The target was a MoaF-like domain-containing protein from Veillonellaceae. Its binding site lay across strands rich in aromatic and other nonpolar side chains, together with neighbouring loops. The binder was a nanobody of 115 residues, numbered sequentially rather than by an antibody scheme.

Target sequence: MFFDYVKNKKVSVHYESGFAFDIVYPEKDVLQWIPTSDKSLAPSGREHYEVEEVSDKIFYVNWVEETGVVVSQILNFNSNKVLAFMTWNDEKGRGGRASIFHKGTFEIR

Starting nanobody: QLQLVESGGGLVQAGGSMRLSCAASRNIRSYAVGWHRQAPGKQRELVAKIYGGYTDYADSVKGRFTISRDNTKNTVYLQMNSLKVEDTAVYYCAASERYTPDQYWGQGTQVTVSS

The two are predicted to dock like this:
Amino acid sequence: MFFDYVKNKKVSVHYESGFAFDIVYPEKDVLQWIPTSDKSLAPSGREHYEVEEVSDKIFYVNWVEETGVVVSQILNFNSNKVLAFMTWNDEKGRGGRASIFHKGTFEIR
Amino acid sequence: QLQLVESGGGLVQAGGSMRLSCAASRNIRSYAVGWHRQAPGKQRELVAKIYGGYTDYADSVKGRFTISRDNTKNTVYLQMNSLKVEDTAVYYCAASERYTPDQYWGQGTQVTVSS
Repeated sequence: MFFDYVKNKKVSVHYESGFAFDIVYPEKDVLQWIPTSDKSLAPSGREHYEVEEVSDKIFYVNWVEETGVVVSQILNFNSNKVLAFMTWNDEKGRGGRASIFHKGTFEIR
Repeated sequence: QLQLVESGGGLVQAGGSMRLSCAASRNIRSYAVGWHRQAPGKQRELVAKIYGGYTDYADSVKGRFTISRDNTKNTVYLQMNSLKVEDTAVYYCAASERYTPDQYWGQGTQVTVSS
């Protein structure tokens, strides 16, 4: 179960873009993300996520934020690699959406 | 690229009220938006912030100031009640994206509270 890997842990995510977050899991199916990159207005957020183990120790984690940001995240516990596709409302984007594909690493603390 | 324009500042008597507006040049629903202030001879301080339904306030303004947003008008407001002389400052609207480190600032609006 995904929660068994992250319960009572802090998952520190570092994307190649310089974007960084700590993620904690206060309950099963709930995460809290906390920005750790240098952003003065970046809040924390508490999200209900859905997860599937798509292969041994590789987890597909998805959530929708109140602001309309959607995050699709892959956490590979074999390699400590993370992928995140994030999308949000943008009138200029294809289908009225903008997106970014973050790639990086994570560590458990 | 994102432009922010503050308005609503001016002179007000202590105990009075004032509402500041921060108009954005585009949709800001996915942005964290905050009001900062800088009094003469002091460092700029965060006063209030809003992201989605989350709001937070500096201790010095809790219970007196309210931040809100109208996403249909791309505008964030700061309602300031029970104003004090120490609230005198230039008030700045700032916005940042959750998914990038970019940060945007307005040029500020003066609030002066007279005794």

All structures and binding outcomes were computed, not measured.

In the starting model, binder CDR1 and CDR2 met the target loops around L41 and P43 and around E66 and T67. Binder Y51 and R98 converged on target W33 and E65, while Y99 in CDR3 lay against target F19, M86 and W88. This design served as the first running best.

## Mutant 1: Y51->M and R98->T

In comparison to the running best, the binder carrying Y51->M and R98->T showed a large loss of predicted affinity. Y51 in CDR2 had rested against target W33, P43 and T67 and hydrogen-bonded to E65. R98 in CDR3 had touched target F21 and W33 and formed a salt bridge with the same glutamate. The mutant could not be placed reliably. Removing these polar partners of E65 was a plausible cause, but the effects of the two changes could not be separated.

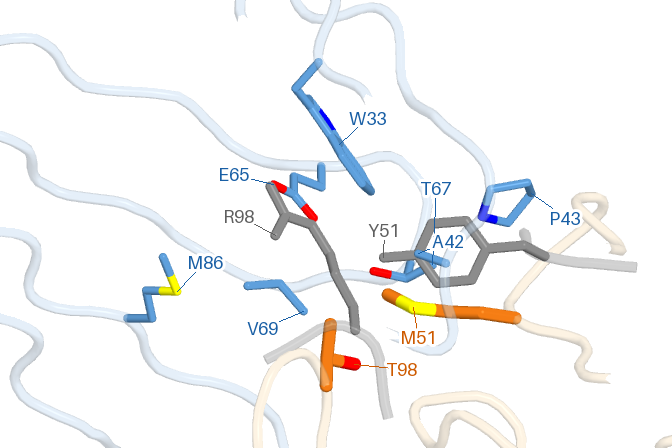
Y51->M and R98->T near target W33, P43, E65 and T67, with old side chains in gray, new ones in orange and target residues in blue. In every panel, a dashed line is a polar contact in that particular model; the description keeps to bonds found in a majority of the models.

## Mutant 2: G52->H

Weaker binding was computed for G52->H. This CDR2 glycine had only grazed target E66 and T67, and the histidine mutant gave no dependable model. The ring may have lacked room, or the loop may have needed glycine's backbone freedom.

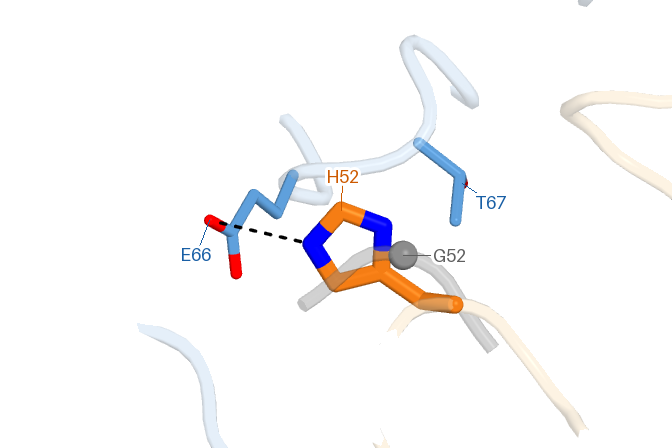
G52->H beside target E66 and T67.

## Mutant 3: G34->L

G34->L underperformed the running best in the prediction. G34 in CDR1 had made marginal contact with target L41. Although a leucine might seem a good partner for another leucine, the mutant's placement was uncertain, perhaps because the new side chain took space that L41 needed.

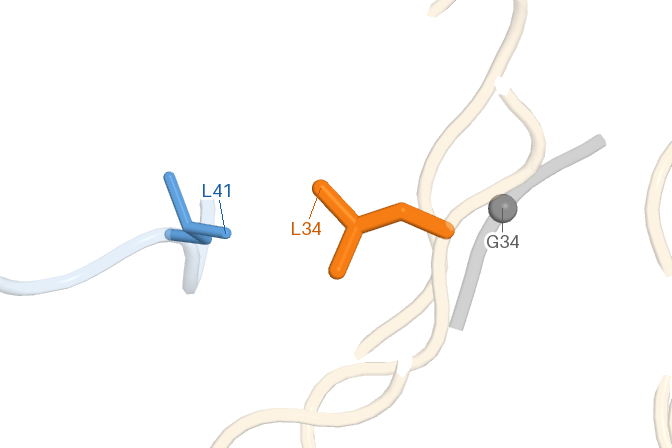
G34->L beside target L41.

## Mutant 4: Y99->F

Compared with the running best, the binder carrying Y99->F showed essentially no change in predicted affinity. Phenylalanine kept this CDR3 position against target F19, M86 and W88 and added V69, while the backbone hydrogen bond to target H102 disappeared. The tyrosine hydroxyl therefore seemed to contribute little. The change was not carried forward.

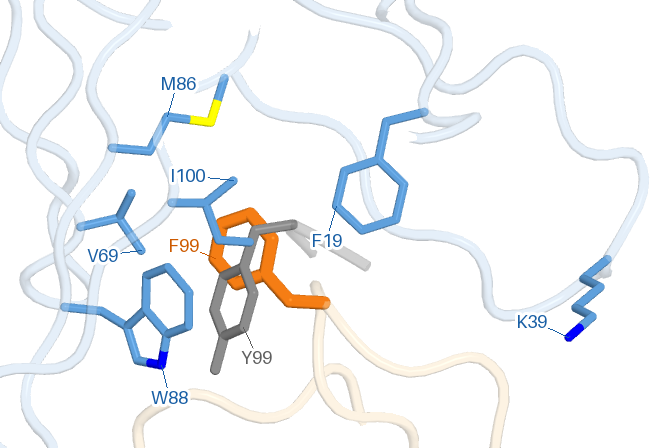
Y99->F among target F19, V69, M86 and W88.

## Mutant 5: Y51->F

For Y51->F, the computation gave weaker binding. This change kept the ring that had lain against target W33, P43 and T67, removing only the hydroxyl that bonded to E65. No trustworthy arrangement emerged, suggesting that this hydroxyl mattered more than the one on binder Y99.

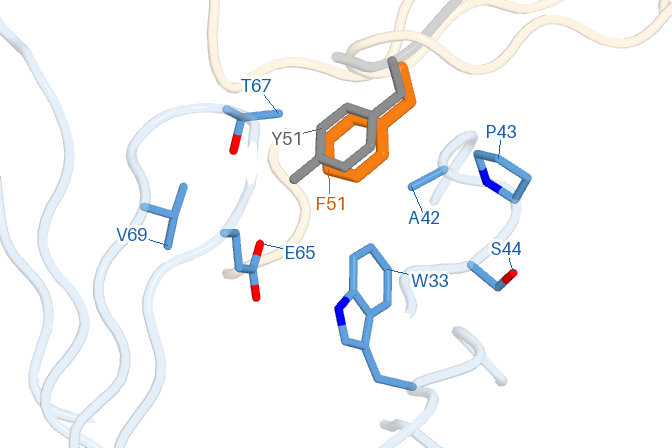
Y51->F near target W33, P43, E65 and T67.

## Mutant 6: G52->P

Set against the running best, G52->P fell short in predicted binding. Glycine's light touch on target E66 and T67 gave way to an unresolved interface. Proline restricts the backbone and lacks an amide hydrogen, so this result and the histidine one both fitted a CDR2 turn that preferred a small, flexible residue.

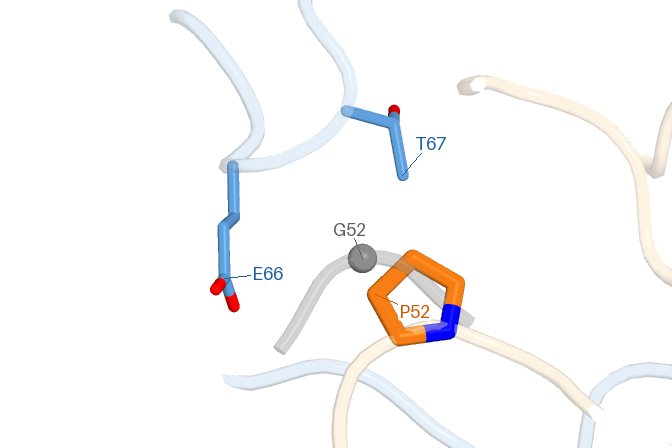
G52->P next to target E66 and T67.

## Mutant 7: Y51->W

Relative to the running best, the binder carrying Y51->W lost predicted affinity. Its contacts could not be read with confidence. Tryptophan offered more aromatic surface to target W33 and P43, but its ring NH sits differently from a tyrosine hydroxyl and probably could not reproduce the bond to target E65.

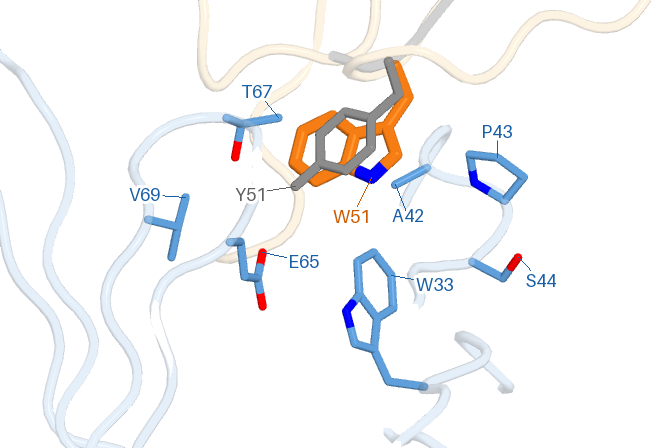
Y51->W with target W33, P43, E65 and T67.

## Mutant 8: Y51->I

Much weaker binding was computed for Y51->I, and the model did not settle on a reliable complex. Isoleucine is shorter, nonpolar and branched near the backbone. It likely sacrificed both the flat ring's fit against target W33 and P43 and the hydrogen bond to target E65.

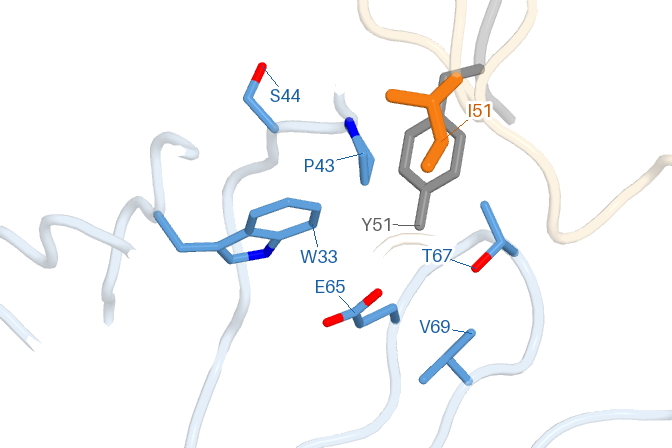
Y51->I near target W33, P43, E65 and T67.

## Mutant 9: G34->R and Y51->W

Together, G34->R and Y51->W were predicted to underperform the running best by a wide margin. They put a long, charged side chain where glycine had brushed target L41 and removed the tyrosine bond to target E65, leaving the binding geometry uncertain. Because Y51->W alone had cost less, arginine appeared to add a penalty, possibly through crowding.

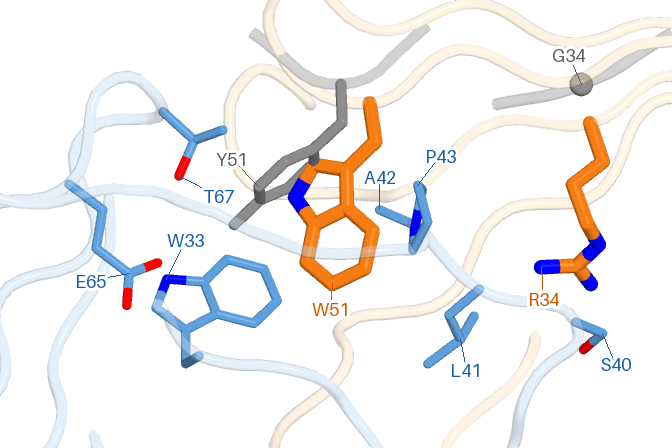
G34->R and Y51->W with target W33, L41, P43 and E65.

## Mutant 10: A94->W

In comparison to the running best, the binder carrying A94->W showed lower predicted affinity. A94, at the base of CDR3, had sat just within reach of target L41, and the mutant could not be positioned with assurance. As at binder position 34, a faint contact apparently did not mean there was room for a large side chain.

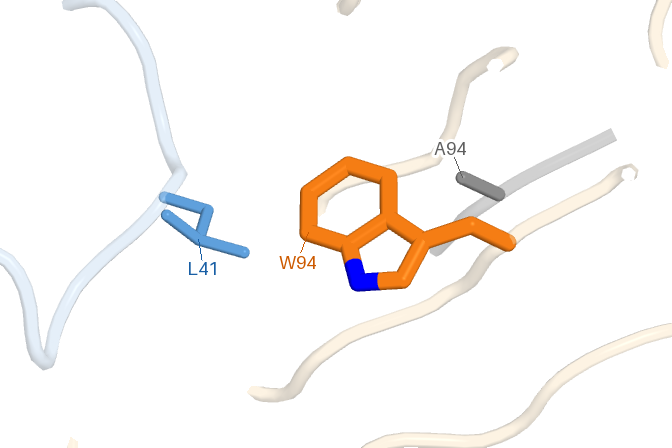
A94->W beside target L41.

## Mutant 11: Y51->L

The calculation for Y51->L indicated weaker binding, with no well-defined complex. Leucine could offer nonpolar surface to target W33 and P43 but no hydrogen bond to E65, again suggesting that hydrophobicity alone was insufficient here. The starting design remained the running best.

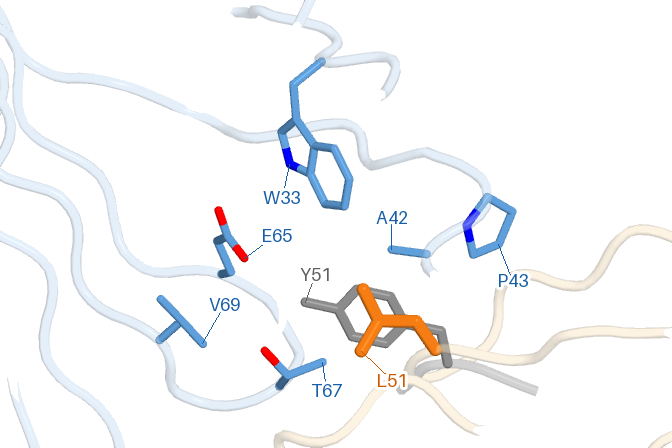
Y51->L among target W33, P43, E65 and T67.

## Mutant 12: Y99->E

Y99->E far outperformed the running best in predicted binding and was carried forward. Glutamate retained contact with target F19 and M86, left W88, and reached F21 and H102. It kept the backbone hydrogen bond to H102 and also engaged that histidine through its side chain. Since phenylalanine had made little difference, the gain plausibly came from giving H102 a polar partner while the glutamate's methylene groups lay against aromatic rings.

Elsewhere, binder K49 and Y51 picked up target A42 and binder Y54 met target S44, while framework H36 lost target L41. A wider adjustment of the interface may thus have contributed.

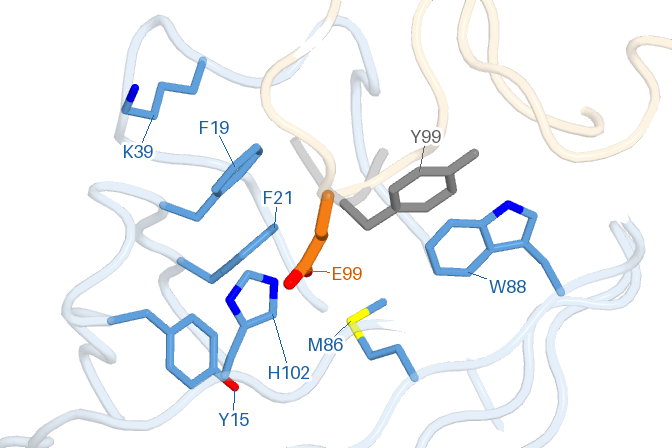
Y99->E among target F19, F21, M86, W88 and H102.

## Mutant 13: Y51->F alongside E99

Compared with the new running best, the binder carrying Y51->F showed a large drop in predicted affinity. In this background, Y51 had contacted target W33, A42, P43 and T67 and hydrogen-bonded to E65 and T67. Without the hydroxyl, the complex was again poorly determined. The added bond to T67 may explain why removing it cost more than before.

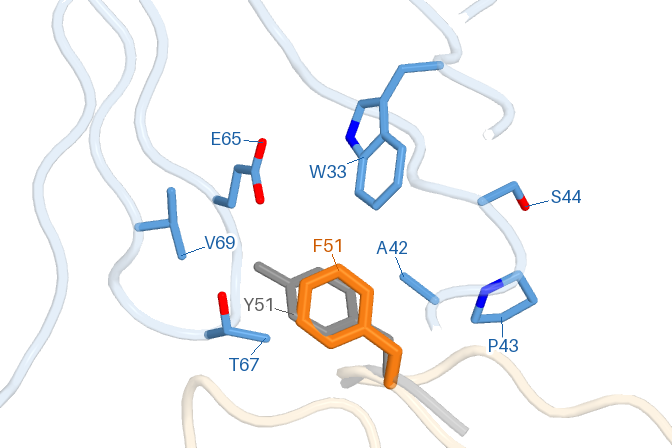
Y51->F with target W33, A42, P43, E65 and T67.

## Mutant 14: K49->Y and Y54->N

Far weaker binding was computed for K49->Y with Y54->N. Both CDR2 residues had lined one stretch of the target: K49 lay against L41, A42 and P43, while Y54 covered S44, G45 and R46 and bonded to the R46 backbone. The mutant yielded no credible binding geometry. Crowding at 49 or lost surface at 54 could have been responsible, but neither change was tested alone.

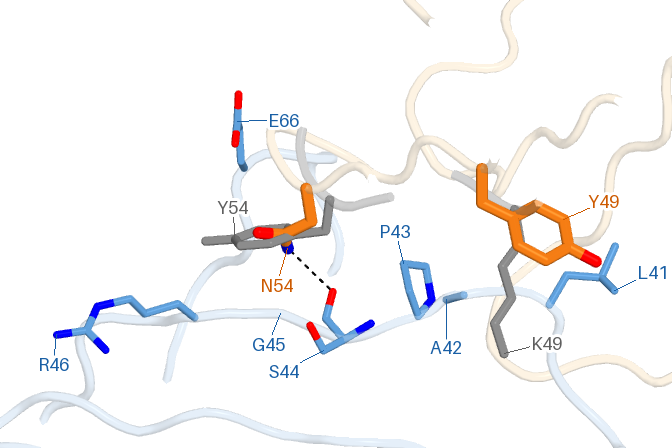
K49->Y and Y54->N along target L41 through R46.

## Mutant 15: E97->A

E97->A was predicted to outperform the running best and was kept alongside E99. In CDR3, E97 had leaned on target W88 and hydrogen-bonded to it, but had also sat near the negative charge of target D90. Alanine preserved the packing, and relief of charge repulsion probably outweighed the lost bond.

Binder S30 also gained a hydrogen bond to the target T67 backbone, and binder R98 and T100 reached target A42 and I100, respectively. Binder Y54 no longer rested on target R46, and E99 lost its side-chain bond to target H102.

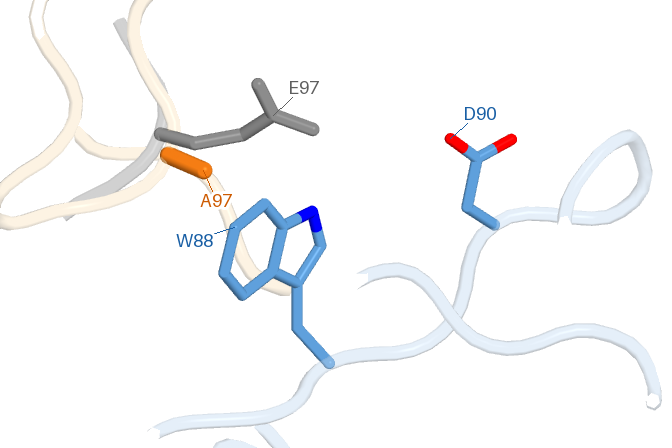
E97->A near target W88 and D90.

## Mutant 16: A97->Y

Relative to the running best, the binder carrying A97->Y showed a loss of predicted affinity. Tyrosine stayed against target W88 and added a hydrogen bond to the target N89 backbone. Binder E99 regained its side-chain bond to target H102, while binder R98 lost target A42. These contacts did not explain the decline, and alanine was retained.

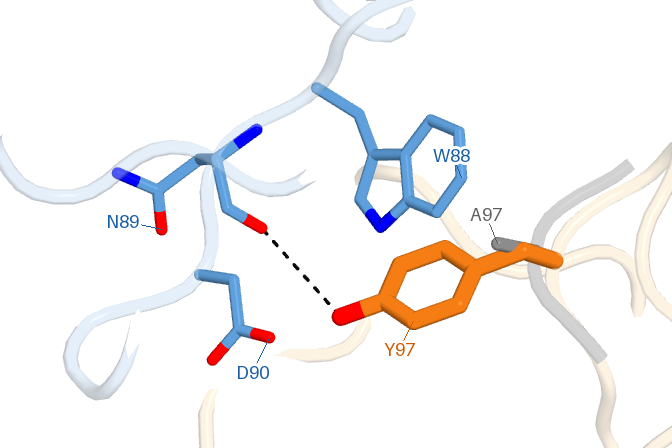
A97->Y near target W88, N89 and D90.

## Mutant 17: Y54->V and A97->I

Tighter binding was computed for Y54->V with A97->I, and both changes entered the running best. Valine contacted target P43 where tyrosine had touched S44 and G45, and isoleucine took over alanine's contact with target W88. Binder D56 also reached P43 as Y51 let go of it, while binder S30 and E99 lost target W88 and M86, respectively. Branched nonpolar side chains may have suited the proline and tryptophan rings, but neither change could be credited alone.

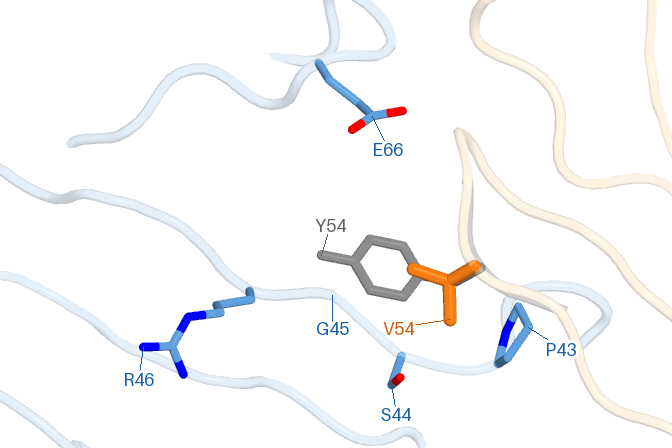
Y54->V beside target P43, S44, G45 and R46.

## Mutant 18: S30->F

S30->F fell far behind the running best in predicted binding and was not kept. The CDR1 serine had hydrogen-bonded to the backbone of target T67, whereas phenylalanine lay against target T67, G68 and N89 without that bond. A small hydroxyl group probably suited this stretch of backbone better than a bulky ring, despite the ring's wider reach.

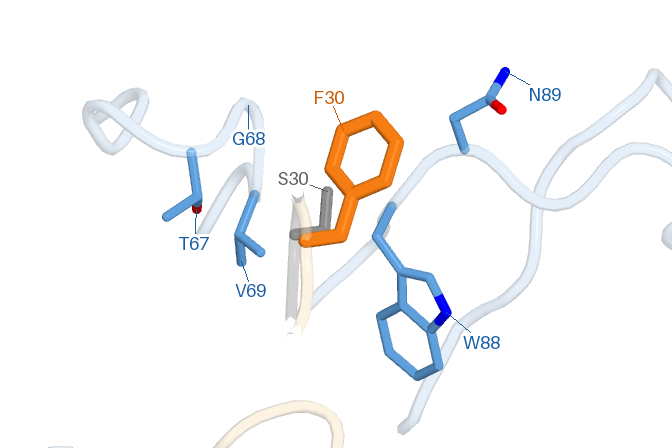
S30->F near target T67, G68, W88 and N89.

## The final design and the target's preferences

The best design overall was mutant 17, which carried Y54->V, E97->I and Y99->E relative to the start. It was predicted to bind far better than the starting nanobody, and its interface was modelled with confidence.

Final nanobody: QLQLVESGGGLVQAGGSMRLSCAASRNIRSYAVGWHRQAPGKQRELVAKIYGGVTDYADSVKGRFTISRDNTKNTVYLQMNSLKVEDTAVYYCAASIRETPDQYWGQGTQVTVSS

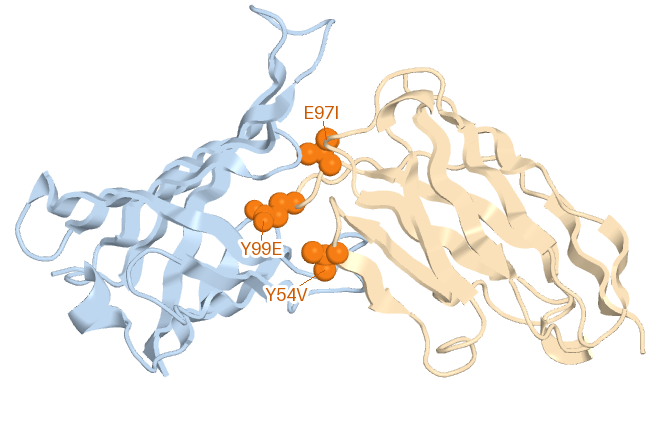
The whole final complex, with the target in pale blue, the binder in pale orange and side chains that differ from the start as orange spheres.

The predictions favored an interface built around target W33 and E65. Binder position 51 preferred tyrosine to every replacement tried, apparently needing both a ring for packing and a hydroxyl for target E65 and T67. Binder R98 supplied the salt bridge to E65, although it was never changed alone. In CDR3, the models favored glutamate at 99, beside target F19, F21 and H102, and an uncharged aliphatic residue at 97, against target W88 and near D90. They preferred serine to phenylalanine at binder position 30, facing the target T67 backbone. Binder K49 and V54 met the target loop around P43, with support only from paired changes.

The predictions argued against replacing binder G52, adding bulk at binder G34 or A94 near target L41, placing an acidic residue beside target D90, and putting aromatic rings at binder positions 30 or 97. Overall, they favored matched polar partners and modest nonpolar packing over simply enlarging side chains.